Antibody Fv variants against a CopG domain protein

A glutamate on one of the target's helices anchors this site, held in the starting antibody Fv by a serine and a phenylalanine. The target is a ribbon-helix-helix protein CopG domain-containing protein. All structures and effects described here come from computation, not experiment.

Target: MSASDDPRRVHFQSPEYLVDRLDAIAELLETDRTELLVEAIRQYIEETADSETFQELVARKYYDGRLEFETVKQLVGAETAQRLRLLRADLEDEPLDLAAPDDADVYGDDAVTIDPADDDR

Starting Fv: VH: QVQLVQSGAEVKKPGASVKVSCKASGYSFELFFMHWVRQAPGQGLEWMGRINNMNGKTKYAPRLQDRVTMTRDTSTSTVYMELSSLRSEDTAVYYCARQELLKPTINYWGQGTTVTVSS VL: DVVMTQSPLSLPVTLGQPASISCKSSQSLLNSKGKSQLNWFQQRPGQSPRRLIYEASTRSSGVPDRFSGSGSGTDFTLKISRVEAEDVGVYYCMQSLQLPWTFGQGTRLEIK

Here is the predicted structure of the unmutated complex.
Amino acid sequence: MSASDDPRRVHFQSPEYLVDRLDAIAELLETDRTELLVEAIRQYIEETADSETFQELVARKYYDGRLEFETVKQLVGAETAQRLRLLRADLEDEPLDLAAPDDADVYGDDAVTIDPADDDR
Amino acid sequence: QVQLVQSGAEVKKPGASVKVSCKASGYSFELFFMHWVRQAPGQGLEWMGRINNMNGKTKYAPRLQDRVTMTRDTSTSTVYMELSSLRSEDTAVYYCARQELLKPTINYWGQGTTVTVSS
Amino acid sequence: DVVMTQSPLSLPVTLGQPASISCKSSQSLLNSKGKSQLNWFQQRPGQSPRRLIYEASTRSSGVPDRFSGSGSGTDFTLKISRVEAEDVGVYYCMQSLQLPWTFGQGTRLEIK
């Protein structure tokens, strides 16, 4: 935890007008540019991770085997990642009428299904 | 853009069956549950059931489970709801409704399909 | 089945005035994470329902902030701080804790 929270220096170029506006805001709020940038990055990541469109993209790639679970956690956070893992397990069950072998039919209506009535995690 | 486009209005006689379609676009069809909800004229909303579009597994409202069948065709991203042994009380607007990916709530609705059952 | 009871069923309101709609469930709607699985939908005349609120108090994207939801467990309220002409329609609460999902009877909001 402590090593992952240690600050890292980040360098990038920004259009001058954005930096000028940011500095004006920092002055008004009695803070500095770095603090505002960190807040902006945090806000962007949180909004992106909560976006259904982004979560759908992550789910598709994860279901296709193109993302490892640890990467999914980095993208959407641990709670959402666990919910995606449960959804994948639920979605992979096969209908009895299309006859996977009996040992492949582990579907109960409540098992690992994201059932809107039973569990909202 | 998420869109749910339903088939057109139907007029049926008592005892017949009706099959309403709901074509989805703008998202990964198989990842989302689809629900059906109906509304009789001047009345409230009644949940009818839902389907898992990946595996076809369904859950139906107990009042309707003897008469309702929900299916899907993943190649056309289309869900179907069939209601048999129609009665005049089945006259309603029928909606398909998409659940959110990870939460038990509906965030998109079809335009509705009017089914009229009359003698 | 969870019974959802709305009041009032008819709500005439003067433009610009607040409106409040009550929804009560026959059993708690809290899930294991402490979130109440209570939804509010708006249905304008001739239109499909539109979600306003989910998890009792979370506003859907694009819904004006004059709409707010509150309550937990069994007692819920939808408030409109200042009613506008486009708010005319029927409002439904719906529980999504367990199948079958069930709706309140609806509250018809009209402008006096």
């Amino acid at each position: 935890m402590s090593a992952s929270d240690d600050p890292r220096r980040v360098h990038f170029q920004s259009p001058e007008y954005l930096v000028d506006r940011l500095d004006a805001i920092a002055e008004l709020l009695e803070t500095d540019r770095t603090e505002l940038l960190v807040e902006a990055i945090r806000q962007y990541i949180e909004e992106t991770a909560d976006s259904e469109t982004f979560q759908e993209l992550v789910a598709r790639k994860y279901y296709d085997g193109r993302l490892e679970f640890e990467t999914v956690k980095q993208l959407v956070g641990a709670e959402t990642a666990q919910r995606l893992r449960l959804l994948r397990a639920d979605l992979e069950d096969e209908p009895l009428d299309l006859a996977a072998p009996d040992d492949a039919d582990v579907y109960g209506d409540d098992a690992v299904t994201i059932d809107p009535a039973d569990d909202d995690r | 853009q998420v869109q749910l486009v339903q088939s057109g209005a139907e007029v049926k006689k008592p005892g017949a069956s009706v099959k309403v379609s709901c074509k989805a676009s703008g998202y990964s069809f198989e990842l989302f549950f689809m629900h059906w909800v109906r509304q009789a004229p001047g009345q409230g909303l009644e949940w009818m059931g839902r389907i898992n579009n990946m595996n076809g597994k369904t859950k139906y409202a107990p009042r309707l489970q003897d008469r309702v069948t929900m299916t899907r065709d993943t190649s056309t991203s289309t869900v179907y709801m069939e209601l048999s042994s129609l009665r005049s009380e089945d006259t309603a607007v029928y909606y398909c409704a998409r659940q959110e990916l990870l939460k038990p709530t509906i965030n998109y609705w079809g335009q509705g399909t009017t089914v009229t059952v009359s003698s | 089945d969870v019974v959802m009871t709305q009041s009032p069923l008819s709500l005439p309101v003067t433009l610009g005035q607040p409106a409040s709609i009550s929804c009560k469930s026959s059993q708690s709607l809290l899930n294991s994470k402490g979130k109440s699985q209570l939804n509010w939908f708006q249905q304008r005349p001739g239109q499909s329902p539109r979600r306003l609120i989910y998890e009792a108090s979370t506003r859907s994207s694009g819904v004006p902030d004059r709409f707010s939801g509150s309550g937990s467990g069994t007692d819920f309220t939808l408030k409109i701080s200042r009613v506008e002409a486009e708010d005319v329609g029927v409002y439904y609460c719906m529980q999504s804790l367990q199948l079958p999902w069930t709706f309140g009877q609806g509250t018809r909001l009209e402008i006096k």

HC and LC mark the antibody's heavy and light chains, and residues without a chain label belong to the target. Numbering is sequential along each chain.

The first variant combines HC S28W/M54Q with LC E55H/L97Y. HC Ser28 hydrogen-bonds to the anchoring glutamate, Glu56, and HC Met54 lies against Tyr63 and Leu91; neither LC residue makes steady contact. Predicted binding is reduced. No reliable pose emerges, but losing the serine's hydroxyl and putting a polar amide on a hydrophobic patch are plausible causes.

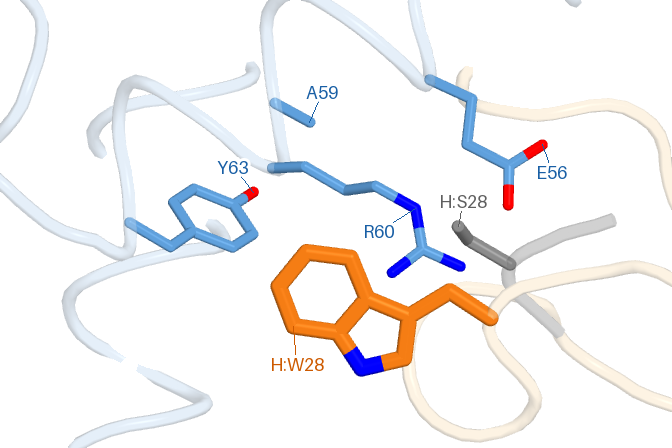
HC S28W near Glu56 and Arg60, with the old side chain gray, the new one orange and target residues blue. Here and below, any dashes link polar atoms that lie close in one sampled model; a bond that most other predictions lack is treated as absent in the text.

HC L31F/R98M with LC W101F replaces a leucine touching Ala59, an arginine paired with Glu52 and a tryptophan without steady contact. These changes are expected to hurt. The complex is uncertain, though methionine cannot keep the salt bridge.

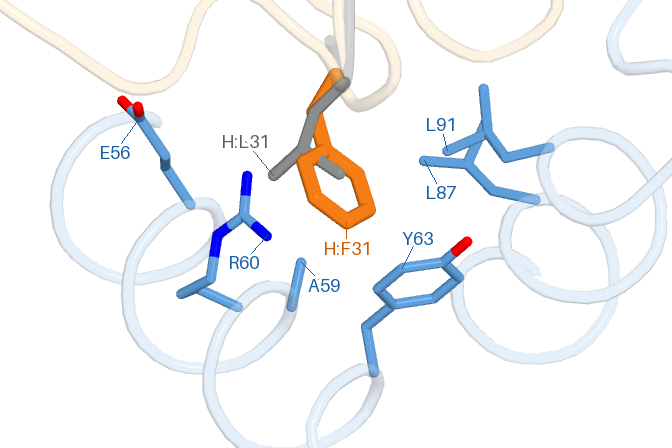
HC L31F, overlaid on the parent pose near Ala59 and Tyr63.

HC E30D shortens an acidic side chain that pairs with Arg60. It is predicted to strengthen binding, and the variant becomes the parent sequence. The salt bridge survives while the pose shifts, bringing HC Lys57 against Glu94. The shorter link may let the Fv sit more favorably.

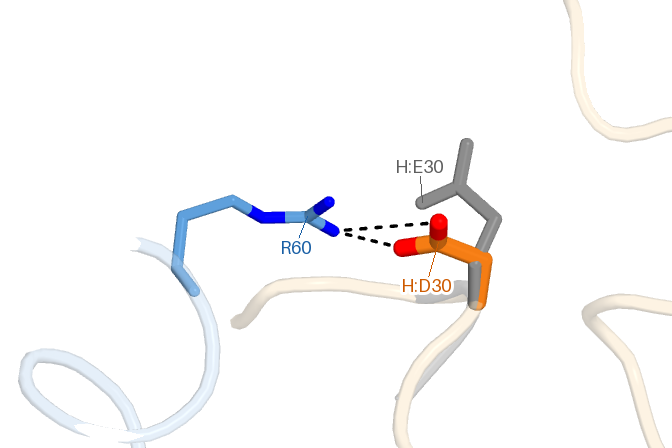
HC E30D and Arg60, with the old binder overlaid on the new pose.

In HC Y27V/N55S/R98S with LC L99I, the original tyrosine grazes Glu56, the asparagine hydrogen-bonds to the Leu91 backbone, the arginine pairs with Glu52, and the leucine has no steady partner. Predicted binding is greatly reduced. There is no dependable structure, but the Glu52 salt bridge is again a suspect.

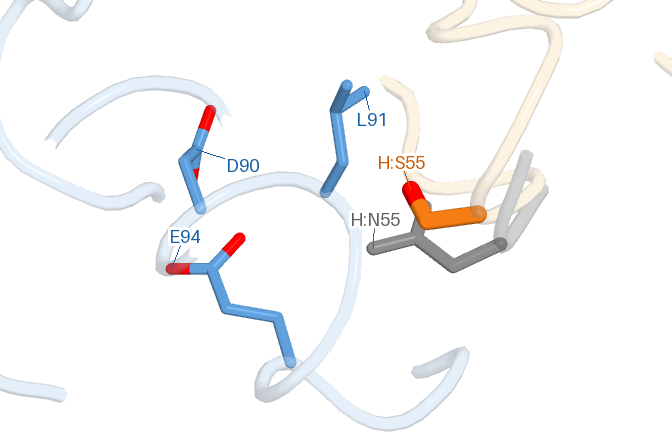
HC N55S, overlaid on the parent pose near Asp90 and Leu91.

HC S28H/L31I/K59S alters the serine on Glu56, the leucine now resting on Arg60 and Tyr63, and a lysine lacking steady contact. The set is predicted to weaken binding sharply, and its placement is unresolved. A bulky ring or a β-branched side chain may fit poorly against this helix.

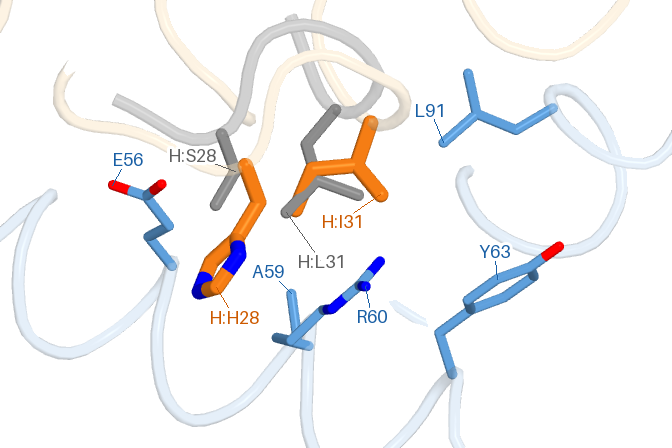
HC S28H/L31I near Glu56, Arg60 and Tyr63.

HC Y27F/L31F/N52F puts phenylalanine in place of that same leucine, the tyrosine grazing Glu56 and an asparagine brushing Asp90 and Leu91. It is expected to hurt considerably. Crowding by the added rings is possible, though no trustworthy pose confirms it.

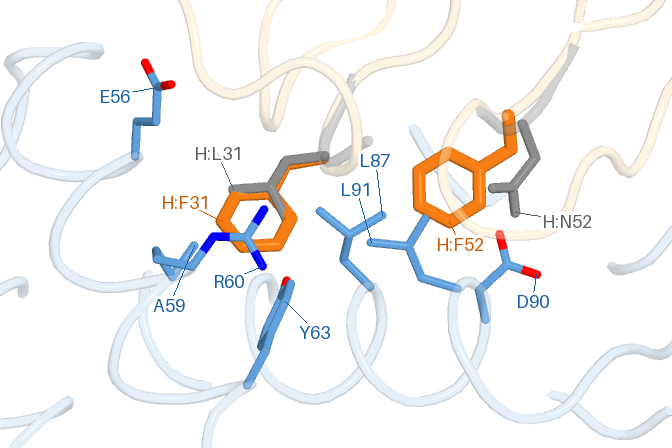
HC L31F/N52F, overlaid on the parent pose near Tyr63, Asp90 and Leu91.

HC L31Y changes only the leucine on Arg60 and Tyr63. Predicted binding is much reduced, and the model settles on no clear complex. The space probably suits leucine's size and shape, consistent with the variants carrying phenylalanine or isoleucine here.

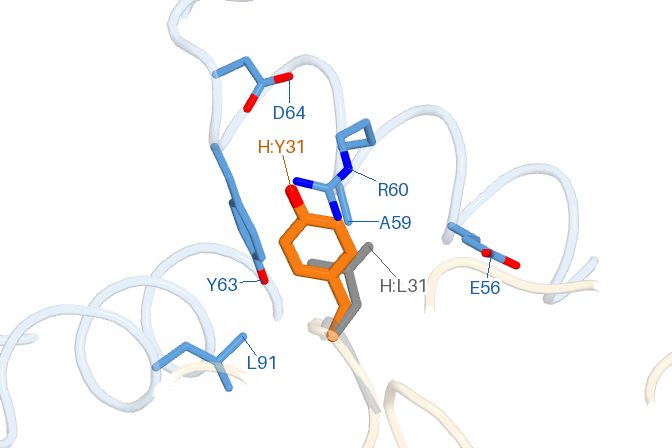
HC L31Y, overlaid on the parent pose near Arg60 and Tyr63.

HC Y27R/G56A/L101T replaces the tyrosine near Glu56, a glycine without steady contact, and HC Leu101, which lies against Gln55 and Leu87 and hydrogen-bonds to Glu52 through its backbone. Together they are predicted to weaken binding greatly. The new contacts are uncertain, but threonine may be too short and polar to cover the same surface.

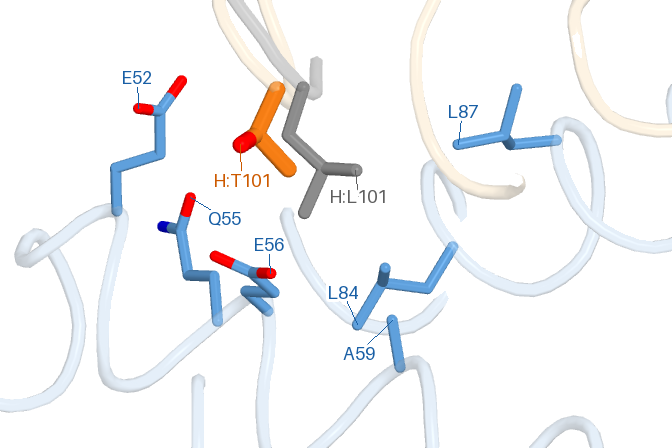
HC L101T, overlaid on the parent pose near Gln55 and Leu87.

HC F32Y/N55T/Q99E changes a phenylalanine against Glu52 and Glu56, the asparagine bonded to Leu91, and a glutamine against Tyr107. Predicted binding is improved, and all three changes enter the parent sequence. HC Tyr32 hydrogen-bonds to both glutamates, HC Thr55 rests on Leu91, and HC Glu99 pairs with Arg83 and hydrogen-bonds to Tyr107. A shift in pose separates HC Glu100 from the like-charged Glu52, although HC Leu101 loses Glu52 and Leu87. Better polar matching is the likely reason, with no single change isolated.

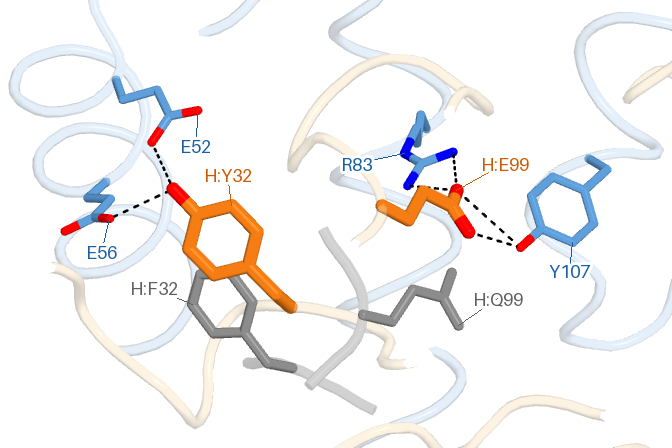
HC F32Y/Q99E with Glu52, Glu56, Arg83 and Tyr107.

Next comes HC T55D/L101Y/L102I with LC L97G. HC Thr55 touches Leu91; HC Leu101 meets Gln55, Glu56 and Arg83; HC Leu102 sits among Gln55, Val76, Thr80 and Leu84; and LC Leu97 touches Ala111. The combination is expected to hurt badly and yields no reliable pose. A charge beside Leu91 or disrupted packing between the helices could be responsible.

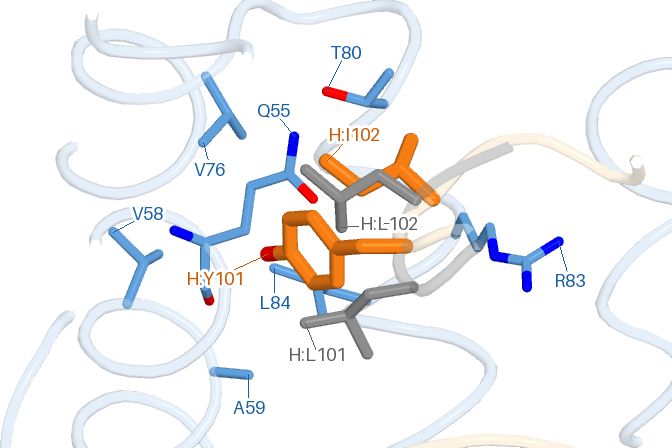
HC L101Y/L102I, overlaid on the parent pose near Gln55, Val76 and Leu84.

HC T55N/L102F with LC L30Q/K33F revisits the threonine on Leu91 and the leucine in the Val76 pocket. LC Lys33 lies against Glu79, while LC Leu30 has no steady partner. This variant is predicted to strengthen binding and becomes the parent sequence. Both HC positions keep their partners and LC Gln30 gains none, but LC Phe33 spreads over Ala78, Glu79 and Gln82. That broader coverage may explain the gain.

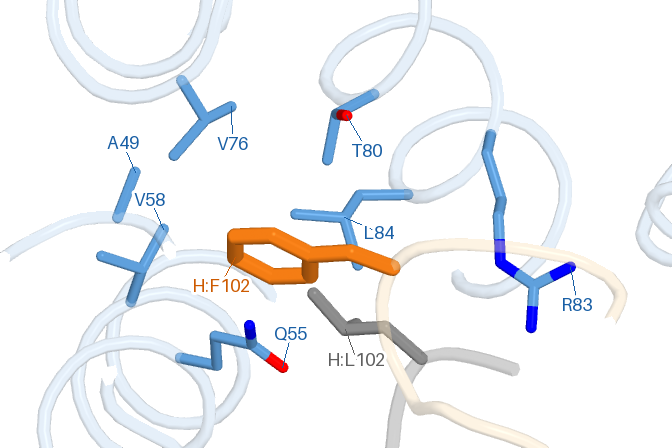
HC L102F among Gln55, Val76, Thr80 and Leu84.

LC L97Y/Q98L/L99I alters a stretch whose only contact is now a light touch between LC Gln98 and Arg121. Predicted binding is essentially unchanged, so the parent sequence stays. The pose shifts, but no new side chain engages the target steadily, which probably explains the tolerance.

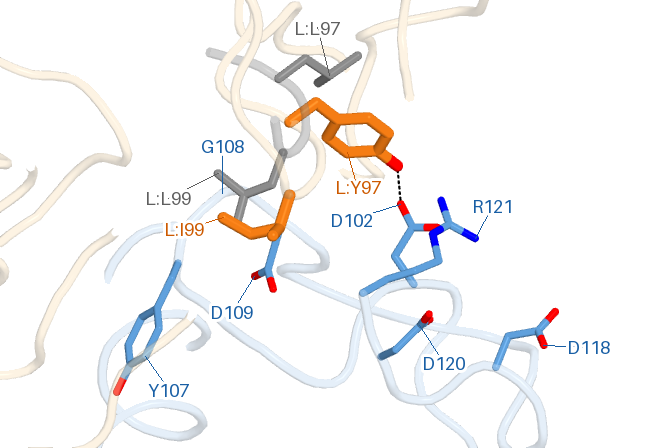
LC L97Y/L99I with Tyr107, Asp120 and Arg121.

HC F102L returns leucine to the pocket where phenylalanine meets Gln55, Val76, Thr80 and Leu84. It is expected neither to help nor to hurt appreciably, and phenylalanine is kept. Leucine reaches the same residues, suggesting that the earlier gain comes from the changes accompanying HC L102F.

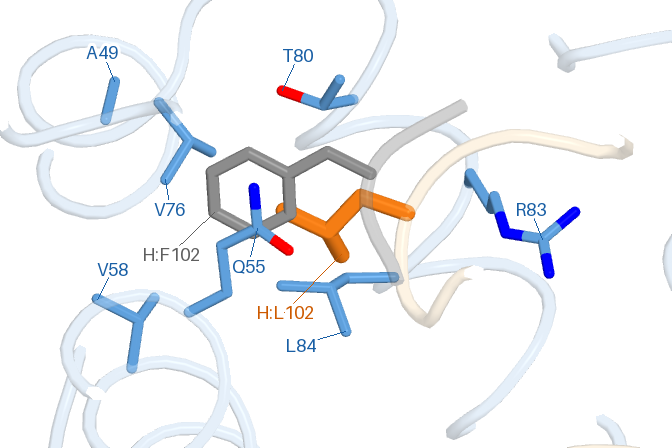
HC F102L among Gln55, Val76, Thr80 and Leu84.

HC K57A with LC F33L/Q98V/L99P replaces a lysine now salt-bridged and hydrogen-bonded to Asp90, the ring over Ala78, Glu79 and Gln82, and two residues with little or no contact. Predicted binding is reduced. HC Ala57 loses Asp90, LC Leu33 reaches only Glu79, and LC Asn31 loses its hydrogen bond to Glu79 as the pose shifts. Any of these losses could contribute.

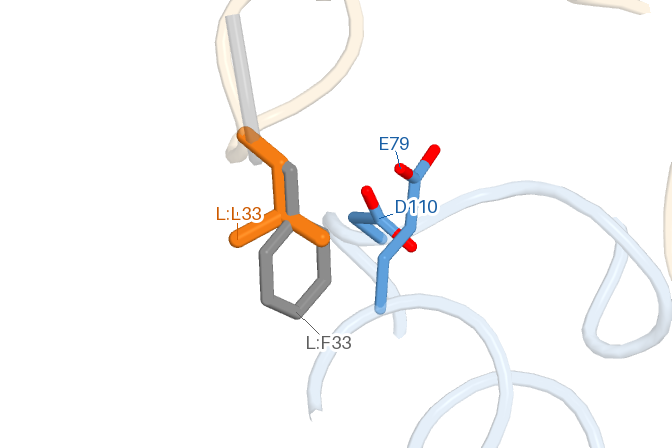
LC F33L near Glu79 and Asp110, with the old binder overlaid on the new pose.

The best design carries HC E30D/F32Y/Q99E/L102F and LC L30Q/K33F. Its predicted binding is greatly improved over the start, and its interface is modelled with moderate confidence.

Final Fv: VH: QVQLVQSGAEVKKPGASVKVSCKASGYSFDLYFMHWVRQAPGQGLEWMGRINNMNGKTKYAPRLQDRVTMTRDTSTSTVYMELSSLRSEDTAVYYCAREELFKPTINYWGQGTTVTVSS VL: DVVMTQSPLSLPVTLGQPASISCKSSQSLQNSFGKSQLNWFQQRPGQSPRRLIYEASTRSSGVPDRFSGSGSGTDFTLKISRVEAEDVGVYYCMQSLQLPWTFGQGTRLEIK

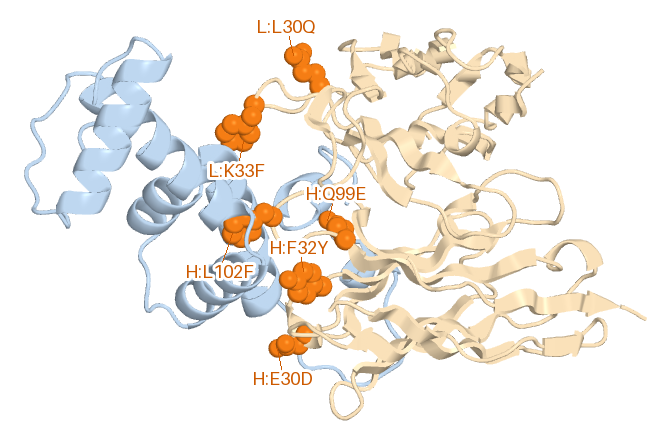
The final complex, with the target pale blue, the binder pale orange and side chains that differ from the start as orange spheres.

The predictions favor a hydrophobic center ringed by matched charges. The center takes leucine at HC 31 and HC 101, methionine at HC 54 against Tyr63 and Leu91, and either leucine or phenylalanine at HC 102. Around it, HC Asp30 and HC Glu99 meet Arg60 and Arg83, HC Arg98 and HC Lys57 meet Glu52 and Asp90, and HC Ser28 and HC Tyr32 hydrogen-bond to Glu56. A ring at LC 33 appears to suit the surface around Glu79.

Single changes support aspartate over glutamate at HC 30 and argue strongly against tyrosine at HC 31. Combined changes suggest, less firmly, avoiding phenylalanine or isoleucine at HC 31, bulk at HC 28, threonine or tyrosine at HC 101, and loss of the positive charge at HC 57 or HC 98.